# Editing a nanobody against a bacterial N-acetyltransferase domain

The target was a bacterial protein containing an N-acetyltransferase domain. Its binding site spanned helices, strands and loops, and mixed acidic side chains with aromatic and aliphatic patches. The binder was a 122-residue nanobody. All structures and binding outcomes were computed, and none was tested by experiment.

Target sequence: MAVREATTSDRGGLVRIIEGTGNLTREEKDCALELLDIYLGNPLQKDYFFIAAVANSGMPAGYACYGKTPLTDAVYDLYWVLVDGGVRGQGIGSLLLENVEALIGKEGARLLVAETSGLPAYEAAREFYLKRGFTVESRIKDFYKPGDDLITYVKRY

Starting binder sequence: QVQLQESGGGSVQAGGSLKLSCAASGRTRFLKAMGWFRQAPGQDREFVATIDHRGLTDYADSVKGRFTISRDNAKNTGYLQMNSLKPEDTAVYYCAAALLFIDIRRQTNLYWGQGTQVTVSS

A model of the two together, with the target as the first chain:
Amino acid sequence: MAVREATTSDRGGLVRIIEGTGNLTREEKDCALELLDIYLGNPLQKDYFFIAAVANSGMPAGYACYGKTPLTDAVYDLYWVLVDGGVRGQGIGSLLLENVEALIGKEGARLLVAETSGLPAYEAAREFYLKRGFTVESRIKDFYKPGDDLITYVKRY
Amino acid sequence: QVQLQESGGGSVQAGGSLKLSCAASGRTRFLKAMGWFRQAPGQDREFVATIDHRGLTDYADSVKGRFTISRDNAKNTGYLQMNSLKPEDTAVYYCAAALLFIDIRRQTNLYWGQGTQVTVSS
Repeated sequence: MAVREATTSDRGGLVRIIEGTGNLTREEKDCALELLDIYLGNPLQKDYFFIAAVANSGMPAGYACYGKTPLTDAVYDLYWVLVDGGVRGQGIGSLLLENVEALIGKEGARLLVAETSGLPAYEAAREFYLKRGFTVESRIKDFYKPGDDLITYVKRY
Repeated sequence: QVQLQESGGGSVQAGGSLKLSCAASGRTRFLKAMGWFRQAPGQDREFVATIDHRGLTDYADSVKGRFTISRDNAKNTGYLQMNSLKPEDTAVYYCAAALLFIDIRRQTNLYWGQGTQVTVSS
């Protein structure tokens, strides 16, 4: 399993991973697909970066999307970490995160920020961040809708 | 995918105030940054102000202290309160929005409204 920048040849596999993710809403999947196509279709943009974990076969097994947080001194956002459902539990999410951290570390990153929902369906995502050195920085109640909070996780360097 | 509609433009005397609104519709959950640009005749479109979903703001130097950007996430609407208006503020004002936390000053990845005219007479 190797991690590298995503390329146009990866698109089919990444679309399959996004569409196959059971805990994402249609709106979330559509946003993820739009970001992917902005990244692949405009090589001059610097807002969204994709890295993929690729098996020896060349098939993507997961990806991370991240970017520098605008109007900050070296704060970065981790927008998505998605792993193919067929290969979950093999540490691919941790491998992707470690690679994001190495990349932003070269740029002098001070904070990495991840946002997620407080709903039960996102418990695995929340545990993923906590186990990897993120801490809860804030919670905005009813941010998405009544009963659905925004929780902000931060990892400091 | 996302539609932006400006309102609130018009004509005022120098020293006056206007409040612009920008209503977003469509797939709005992930519109993290909203903001305003303006374009006077014969000039390039210039940045005015930006706000993200967490309330982080920035302004062009020419409007600091006179303009205030805000947003109402429940209504998916951004606002630009423009005080102490000068004839130099005369322009078409465009609302802009971005997915996730990107810098709205980059024009290639933004959603845009159609613009609203602001005219400030001396």

Residues were numbered sequentially along each chain, without an antibody numbering scheme. At the start, the binder's first variable loop, CDR1, lay against target E27, E28, D30, C31 and Y144. CDR2 met target L71, E115 and F143, while CDR3 reached target E34, L35, I38, D47, Y48, P70 and Y79. Each variant was made from, and compared with, the best design so far, called the template.

## R to I at position 54

The predicted effect of R to I at position 54 was a reduction in binding. Binder R54, in CDR2, had only grazed target T69, D77, V113 and E115, yet the variant could not be placed reliably on the target. Two of those neighbours were acidic, so a long, positive side chain probably suited them better than a short hydrophobic one. R54 was retained.

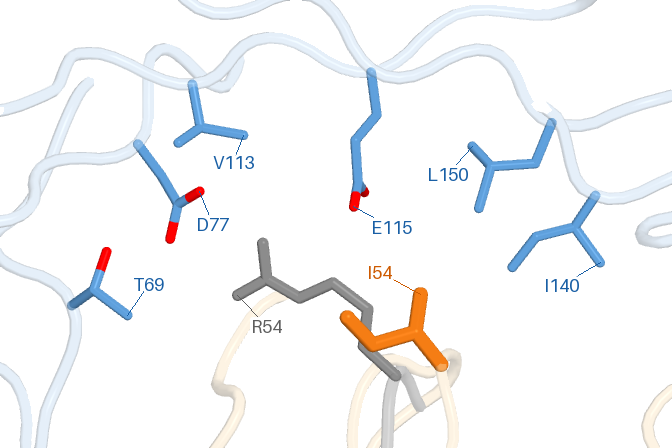
R to I at position 54, with the old side chain in gray, the new one in orange and target residues, including D77 and E115, in blue. Only one of the repeated predictions is pictured each time, with dashes for its possible hydrogen bonds; only those that persist from model to model count as bonds in the text.

## F to M at position 30

With F to M at position 30, the binder was predicted to bind as before. In CDR1, F30 had rested against target E27, E28 and C31. Methionine kept only the contact with target C31, while binder T28 gained a backbone hydrogen bond to target E27, which may have offset the lost packing. The template was unchanged.

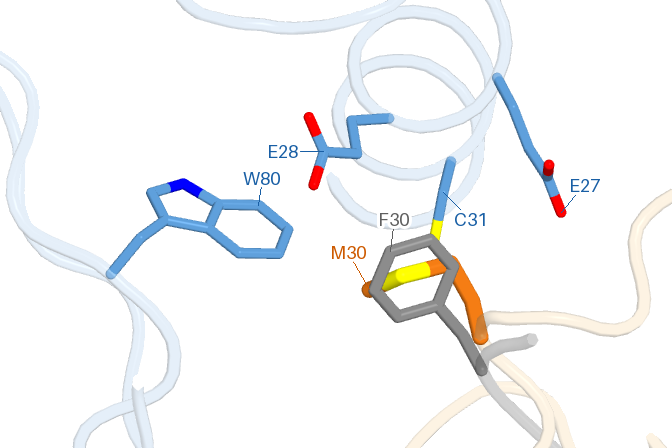
F to M at position 30, beside target E27, E28, C31 and W80.

## N to Q at position 109 and Y to R at position 111

The variant with N to Q at position 109 and Y to R at position 111 was expected to bind less tightly than the template. In CDR3, N109 had packed against target I38, and Y111 had hydrogen-bonded to target E34. Arginine can in principle pair with glutamate, but no dependable binding pose emerged. The effects of the two edits could not be separated, and both were dropped.

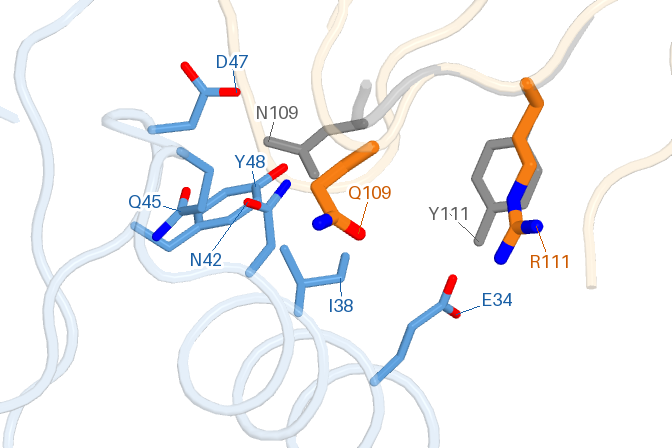
N to Q at position 109 and Y to R at position 111, laid onto the template's pose near target E34 and I38.

## F to M at position 30 and Y to F at position 111

With F to M at position 30 and Y to F at position 111, the modelled interaction lost strength against the template. The variant's placement was uncertain. Because the methionine alone had been neutral, suspicion fell on position 111, where phenylalanine lacked the hydroxyl available for bonding to target E34. A combined effect remained possible, and neither edit was kept.

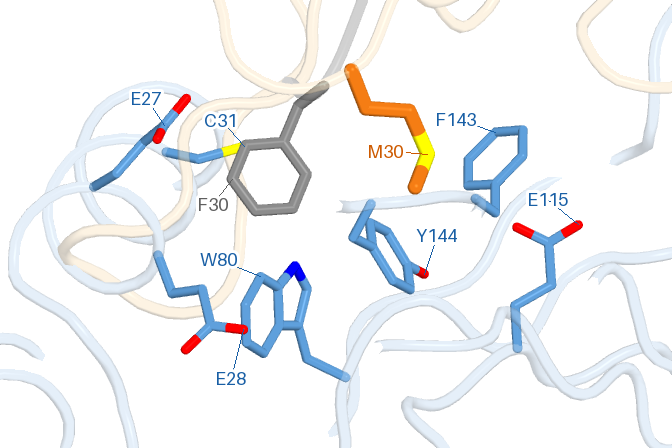
F to M at position 30, laid onto the template's pose near target E27, E28 and C31.

## F to L at position 30 and T to S at position 108

F to L at position 30, with T to S at position 108, loosened the binder's predicted hold. Leucine removed the aromatic ring that had lain against target E27, E28 and C31, while serine trimmed a CDR3 residue that only brushed target N42. Lost packing was a plausible cause, but neither edit was isolated and no reliable complex was obtained. The template stayed as it was.

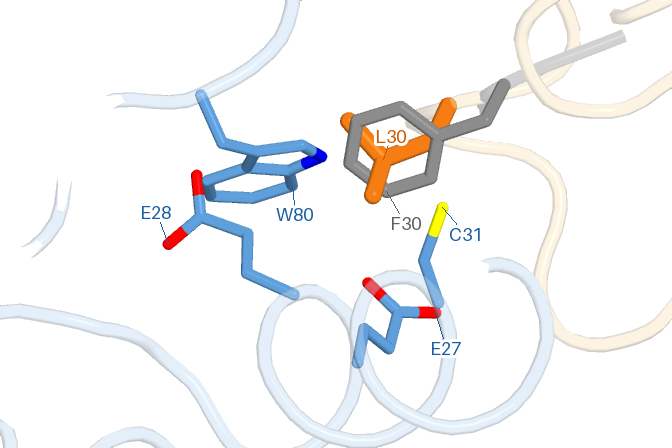
F to L at position 30, beside target E27, E28, C31 and W80.

## D to N at position 58

Judged against the template, the computed effect of D to N at position 58 was an improvement in binding. This CDR2 residue packed against target L71 both before and after. Elsewhere, binder L56 lost contact with target L71, and binder L99 lost its backbone hydrogen bond to target Y48, so the contacts did not explain the gain. Removing a negative charge may have helped this particular template against an acidic site. The variant became the template.

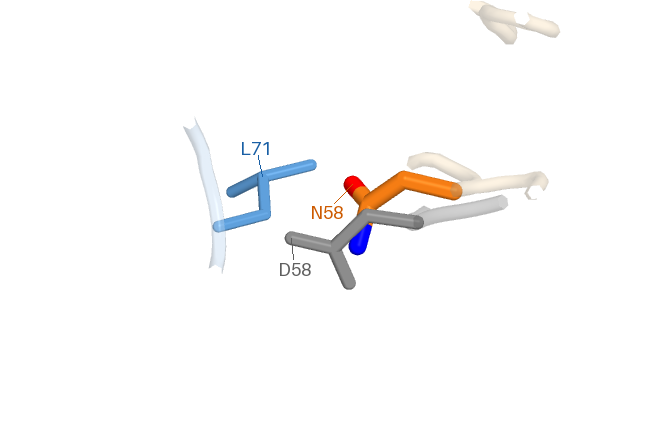
D to N at position 58, beside target L71.

## L to G at position 100 and F to Y at position 101

Once L to G at position 100 and F to Y at position 101 were introduced, the binder was predicted to bind far more tightly. In CDR3, L100 had packed against target L35, Y48 and Y79, whereas glycine made a backbone hydrogen bond to target Y48. Tyrosine preserved the phenylalanine's contact with target D77 and its backbone hydrogen bond to target Y79, and added both packing and a hydrogen bond with target E115.

Binder N109 also gained hydrogen bonds to target Q45 and D47, although binder F30 and H53 stopped packing against target W80 and E115, respectively. Glycine's flexibility may have let the loop settle differently, while the tyrosine hydroxyl offered a donor to a carboxylate. Neither edit could be credited alone, and both were carried forward.

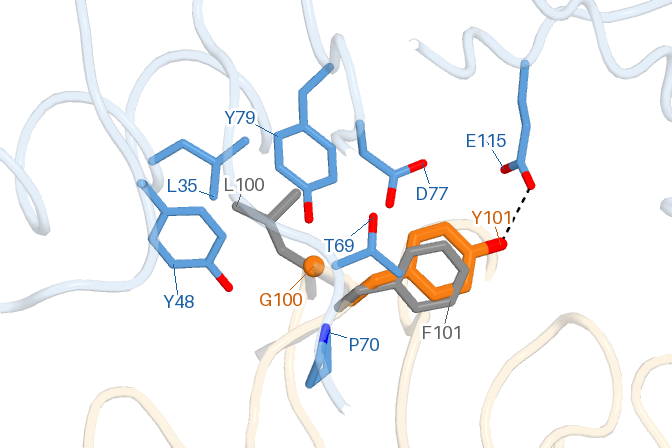
L to G at position 100 and F to Y at position 101, among target L35, Y48, D77, Y79 and E115.

## I to T at position 102

Taken alone, I to T at position 102 was expected to make binding far weaker. This CDR3 isoleucine had lain against target D47 and Y48. Threonine kept the first contact but replaced the second with a hydrogen bond. Binder R54 lost a salt bridge to target D77, and binder G100 and N109 lost hydrogen bonds to target Y48 and Q45, respectively. New contacts from binder L99 and Y101 apparently did not compensate, suggesting that the smaller, polar residue unsettled the surrounding interface in this template. The edit was discarded.

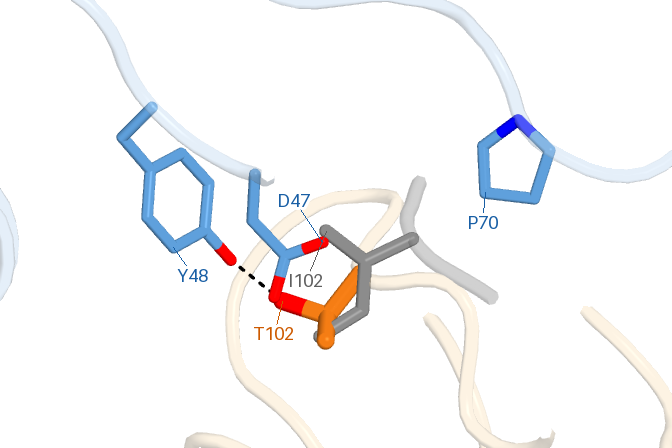
I to T at position 102, beside target D47, Y48 and P70.

## A to Y at position 98 and R to L at position 105

The modelled interaction lost much of its strength with A to Y at position 98 and R to L at position 105. These CDR3 residues had made only glancing contact with target Y48 and L71, respectively, and the variant found no convincing pose. A bulky ring may have crowded the loop, or the lost positive charge may have mattered near an acidic surface. Neither edit was kept.

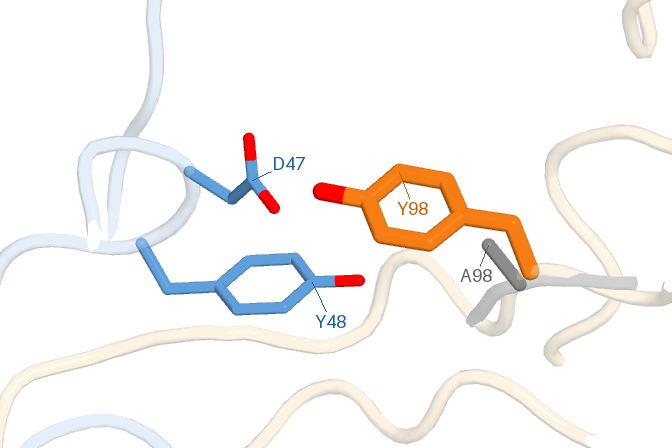
A to Y at position 98, laid onto the template's pose near target D47 and Y48.

## H to T at position 53

The edit H to T at position 53 tightened the binder's predicted hold. In CDR2, histidine had packed against target F143, whereas threonine made no persistent contact with the target. The contacts therefore did not account for the improvement, although a smaller side chain may have left its neighbours more room. This variant became the template.

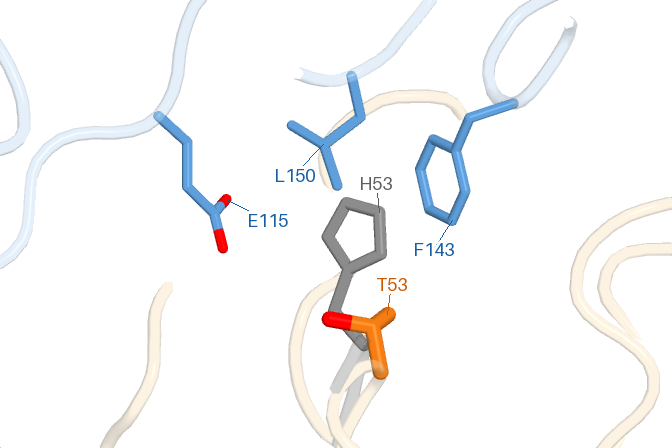
H to T at position 53, near target E115, F143 and L150.

## I to T at position 102 and I to V at position 104

The predicted effect of I to T at position 102 with I to V at position 104 was a reduction in binding. Here threonine kept the packing against target D47 and Y48, position 104 had no lasting target contact in either form, and binder R29 gained contact with target E27. Nothing in these contacts explained the decline, though both edits removed hydrophobic bulk from CDR3. Both isoleucines were retained.

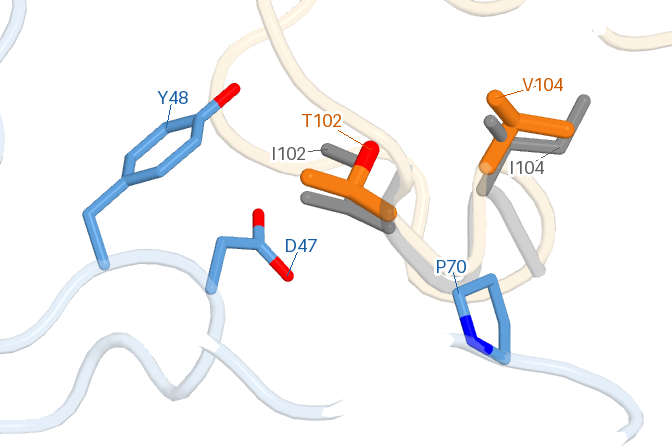
I to T at position 102 and I to V at position 104, with target D47, Y48 and P70.

## Y to R at position 101

With Y to R at position 101, the binder was predicted to bind far more loosely. Arginine kept the backbone hydrogen bond to target Y79 and formed salt bridges with target D77 and E115, the acids against which tyrosine had packed. Despite some gains elsewhere, binder I102 lost contact with target D47 and Y48, and binder L56 with target L71. Matching the local charge thus appeared insufficient, perhaps because the aromatic ring also helped position the loop. Y101 was retained.

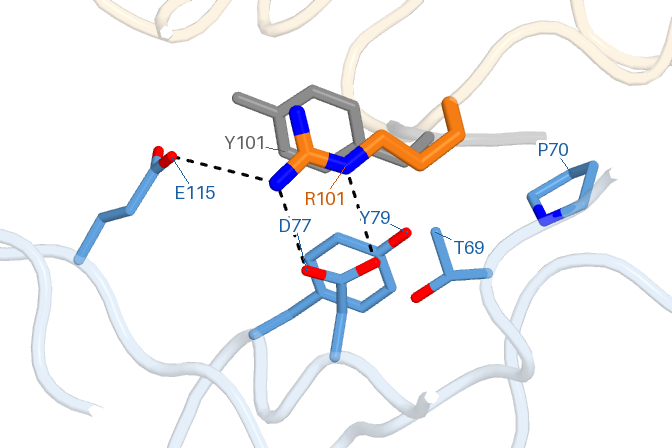
Y to R at position 101, among target P70, D77, Y79 and E115.

## N to D at position 58 and I to T at position 102

The variant with N to D at position 58 and I to T at position 102 was expected to bind about as tightly as the template. The restored aspartate still touched target L71, and threonine kept contact with target D47 but not Y48. Hydrogen bonds from binder G100 and N109 disappeared, while binder D103 gained a backbone hydrogen bond to target D47, and binder F30 and Y101 gained packing against target W80 and Y79.

Earlier comparisons had disfavored both incoming residues, so their effects probably depended on the rest of the sequence. The template was not replaced.

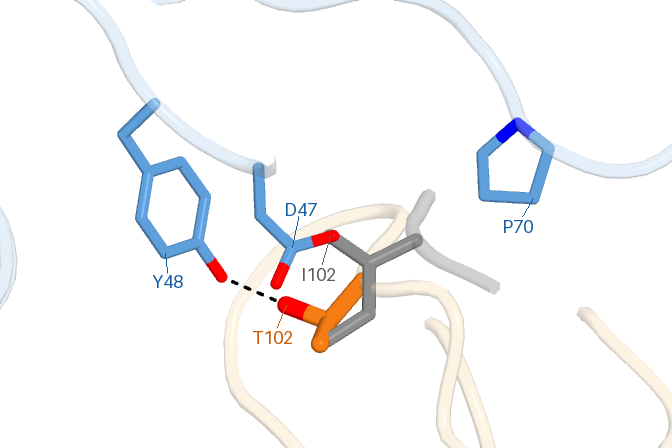
I to T at position 102, with target D47, Y48 and P70.

## Q to G at position 107

With Q to G at position 107, the modelled interaction kept the strength of the template. Neither residue engaged the target consistently, which probably explained the tolerance at this CDR3 position. Contacts added elsewhere, including a salt bridge from binder R27 to target D30, brought no clear benefit. The edit was not carried forward.

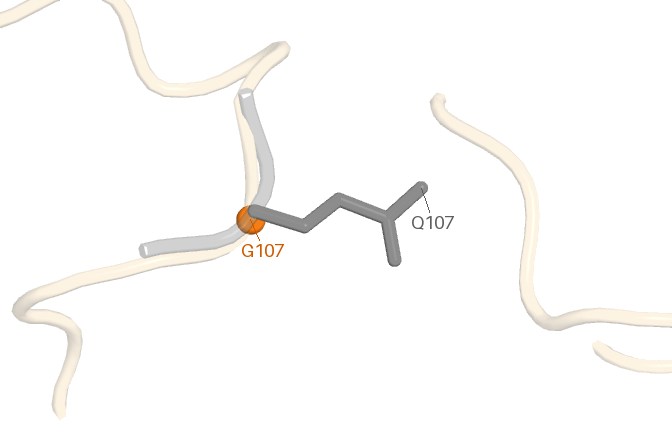
Q to G at position 107, with no target residue close enough to be drawn.

## L to V at position 110

The edit L to V at position 110 left the predicted hold neither tighter nor looser. Neither side chain made sustained contact with the target, and the only addition was packing between binder R29 and target E27. Shortening this CDR3 residue seemed to matter little, and the template was unchanged.

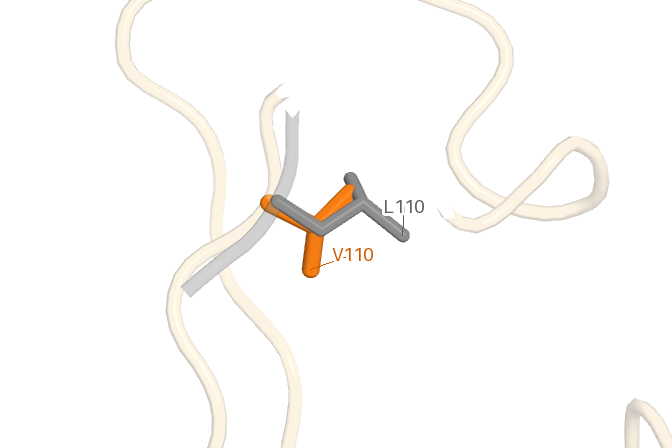
L to V at position 110, with no target residue near enough to appear.

## R to N at position 29 and R to L at position 105

The computed effect of R to N at position 29 with R to L at position 105 was a large reduction in binding. Binder R29 had packed against target Y144 and formed a salt bridge with target D148, while binder R105 had only skimmed target L71. The variant could not be positioned with confidence. Losing two positive charges against an acidic site was a plausible cause. Both variants containing L105 fared very poorly, but neither isolated it. Both arginines were retained.

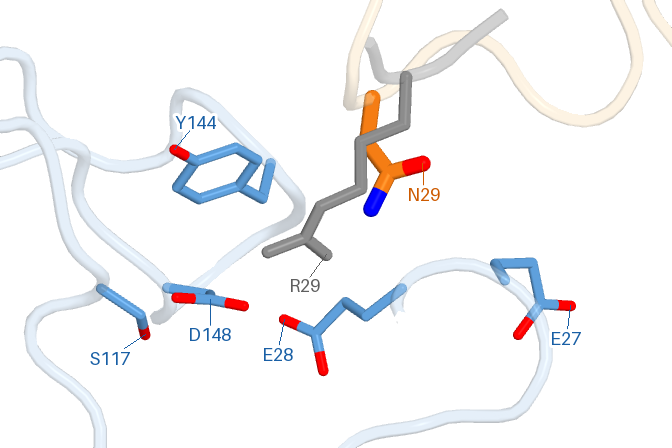
R to N at position 29, near target E27, Y144 and D148.

## Y to V at position 101

With Y to V at position 101, the binder was predicted to bind far more loosely. No trustworthy pose was found. Valine was probably too short to reproduce the tyrosine's packing against target D77 and E115, and it had no hydroxyl to bond to the latter. The edit was discarded.

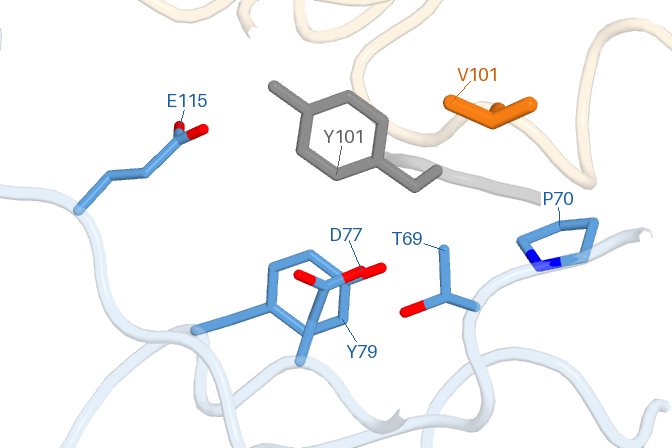
Y to V at position 101, among target P70, D77, Y79 and E115.

## The final design

The best design carried H to T at position 53, D to N at position 58, L to G at position 100 and F to Y at position 101. It was predicted to bind far better than the starting nanobody, and its interface was modelled with confidence.

Final binder sequence: QVQLQESGGGSVQAGGSLKLSCAASGRTRFLKAMGWFRQAPGQDREFVATIDTRGLTNYADSVKGRFTISRDNAKNTGYLQMNSLKPEDTAVYYCAAALGYIDIRRQTNLYWGQGTQVTVSS

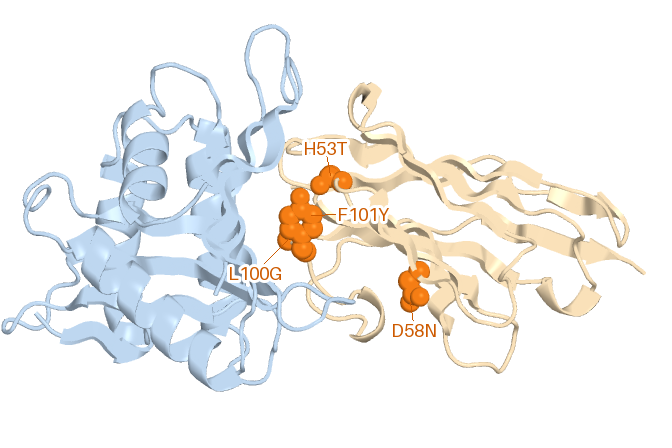
The whole final complex, with the target in pale blue, the binder in pale orange and side chains that differ from the start as orange spheres.

## What the predictions favored

The predictions favored a binder that met the target's acids with positive charges and hydrogen-bond donors. In the final complex, binder R27 paired with target E34, binder R29 with target D148, binder K32 with target E115, binder R54 with target D77 and E115, and binder R106 with target D47. Hydrophobic residues added packing, with binder F30 against target E27, E28 and C31, binder L56 against target L71, and binder L99 against target E34 and L35.

In CDR3, the favored arrangement was a flexible glycine at position 100, bonded through its backbone to target Y48, beside a tyrosine at position 101 that reached target E115. Hydrophobic isoleucine was the safer choice at position 102, and binder N109 and Y111 supplied hydrogen bonds to target Q45, D47 and E34. In CDR2, the smaller threonine was preferred to histidine at position 53, and neutral asparagine to aspartate at position 58, although the latter preference appeared to depend on context.

The predictions argued against replacing binder Y101 with valine or arginine, even though arginine made salt bridges, and against isoleucine at position 54. Paired edits also suggested caution in removing binder R29, R105 or the Y111 hydroxyl, or in enlarging A98. Methionine at position 30, glycine at position 107 and valine at position 110 were each tolerated alone but offered no predicted gain.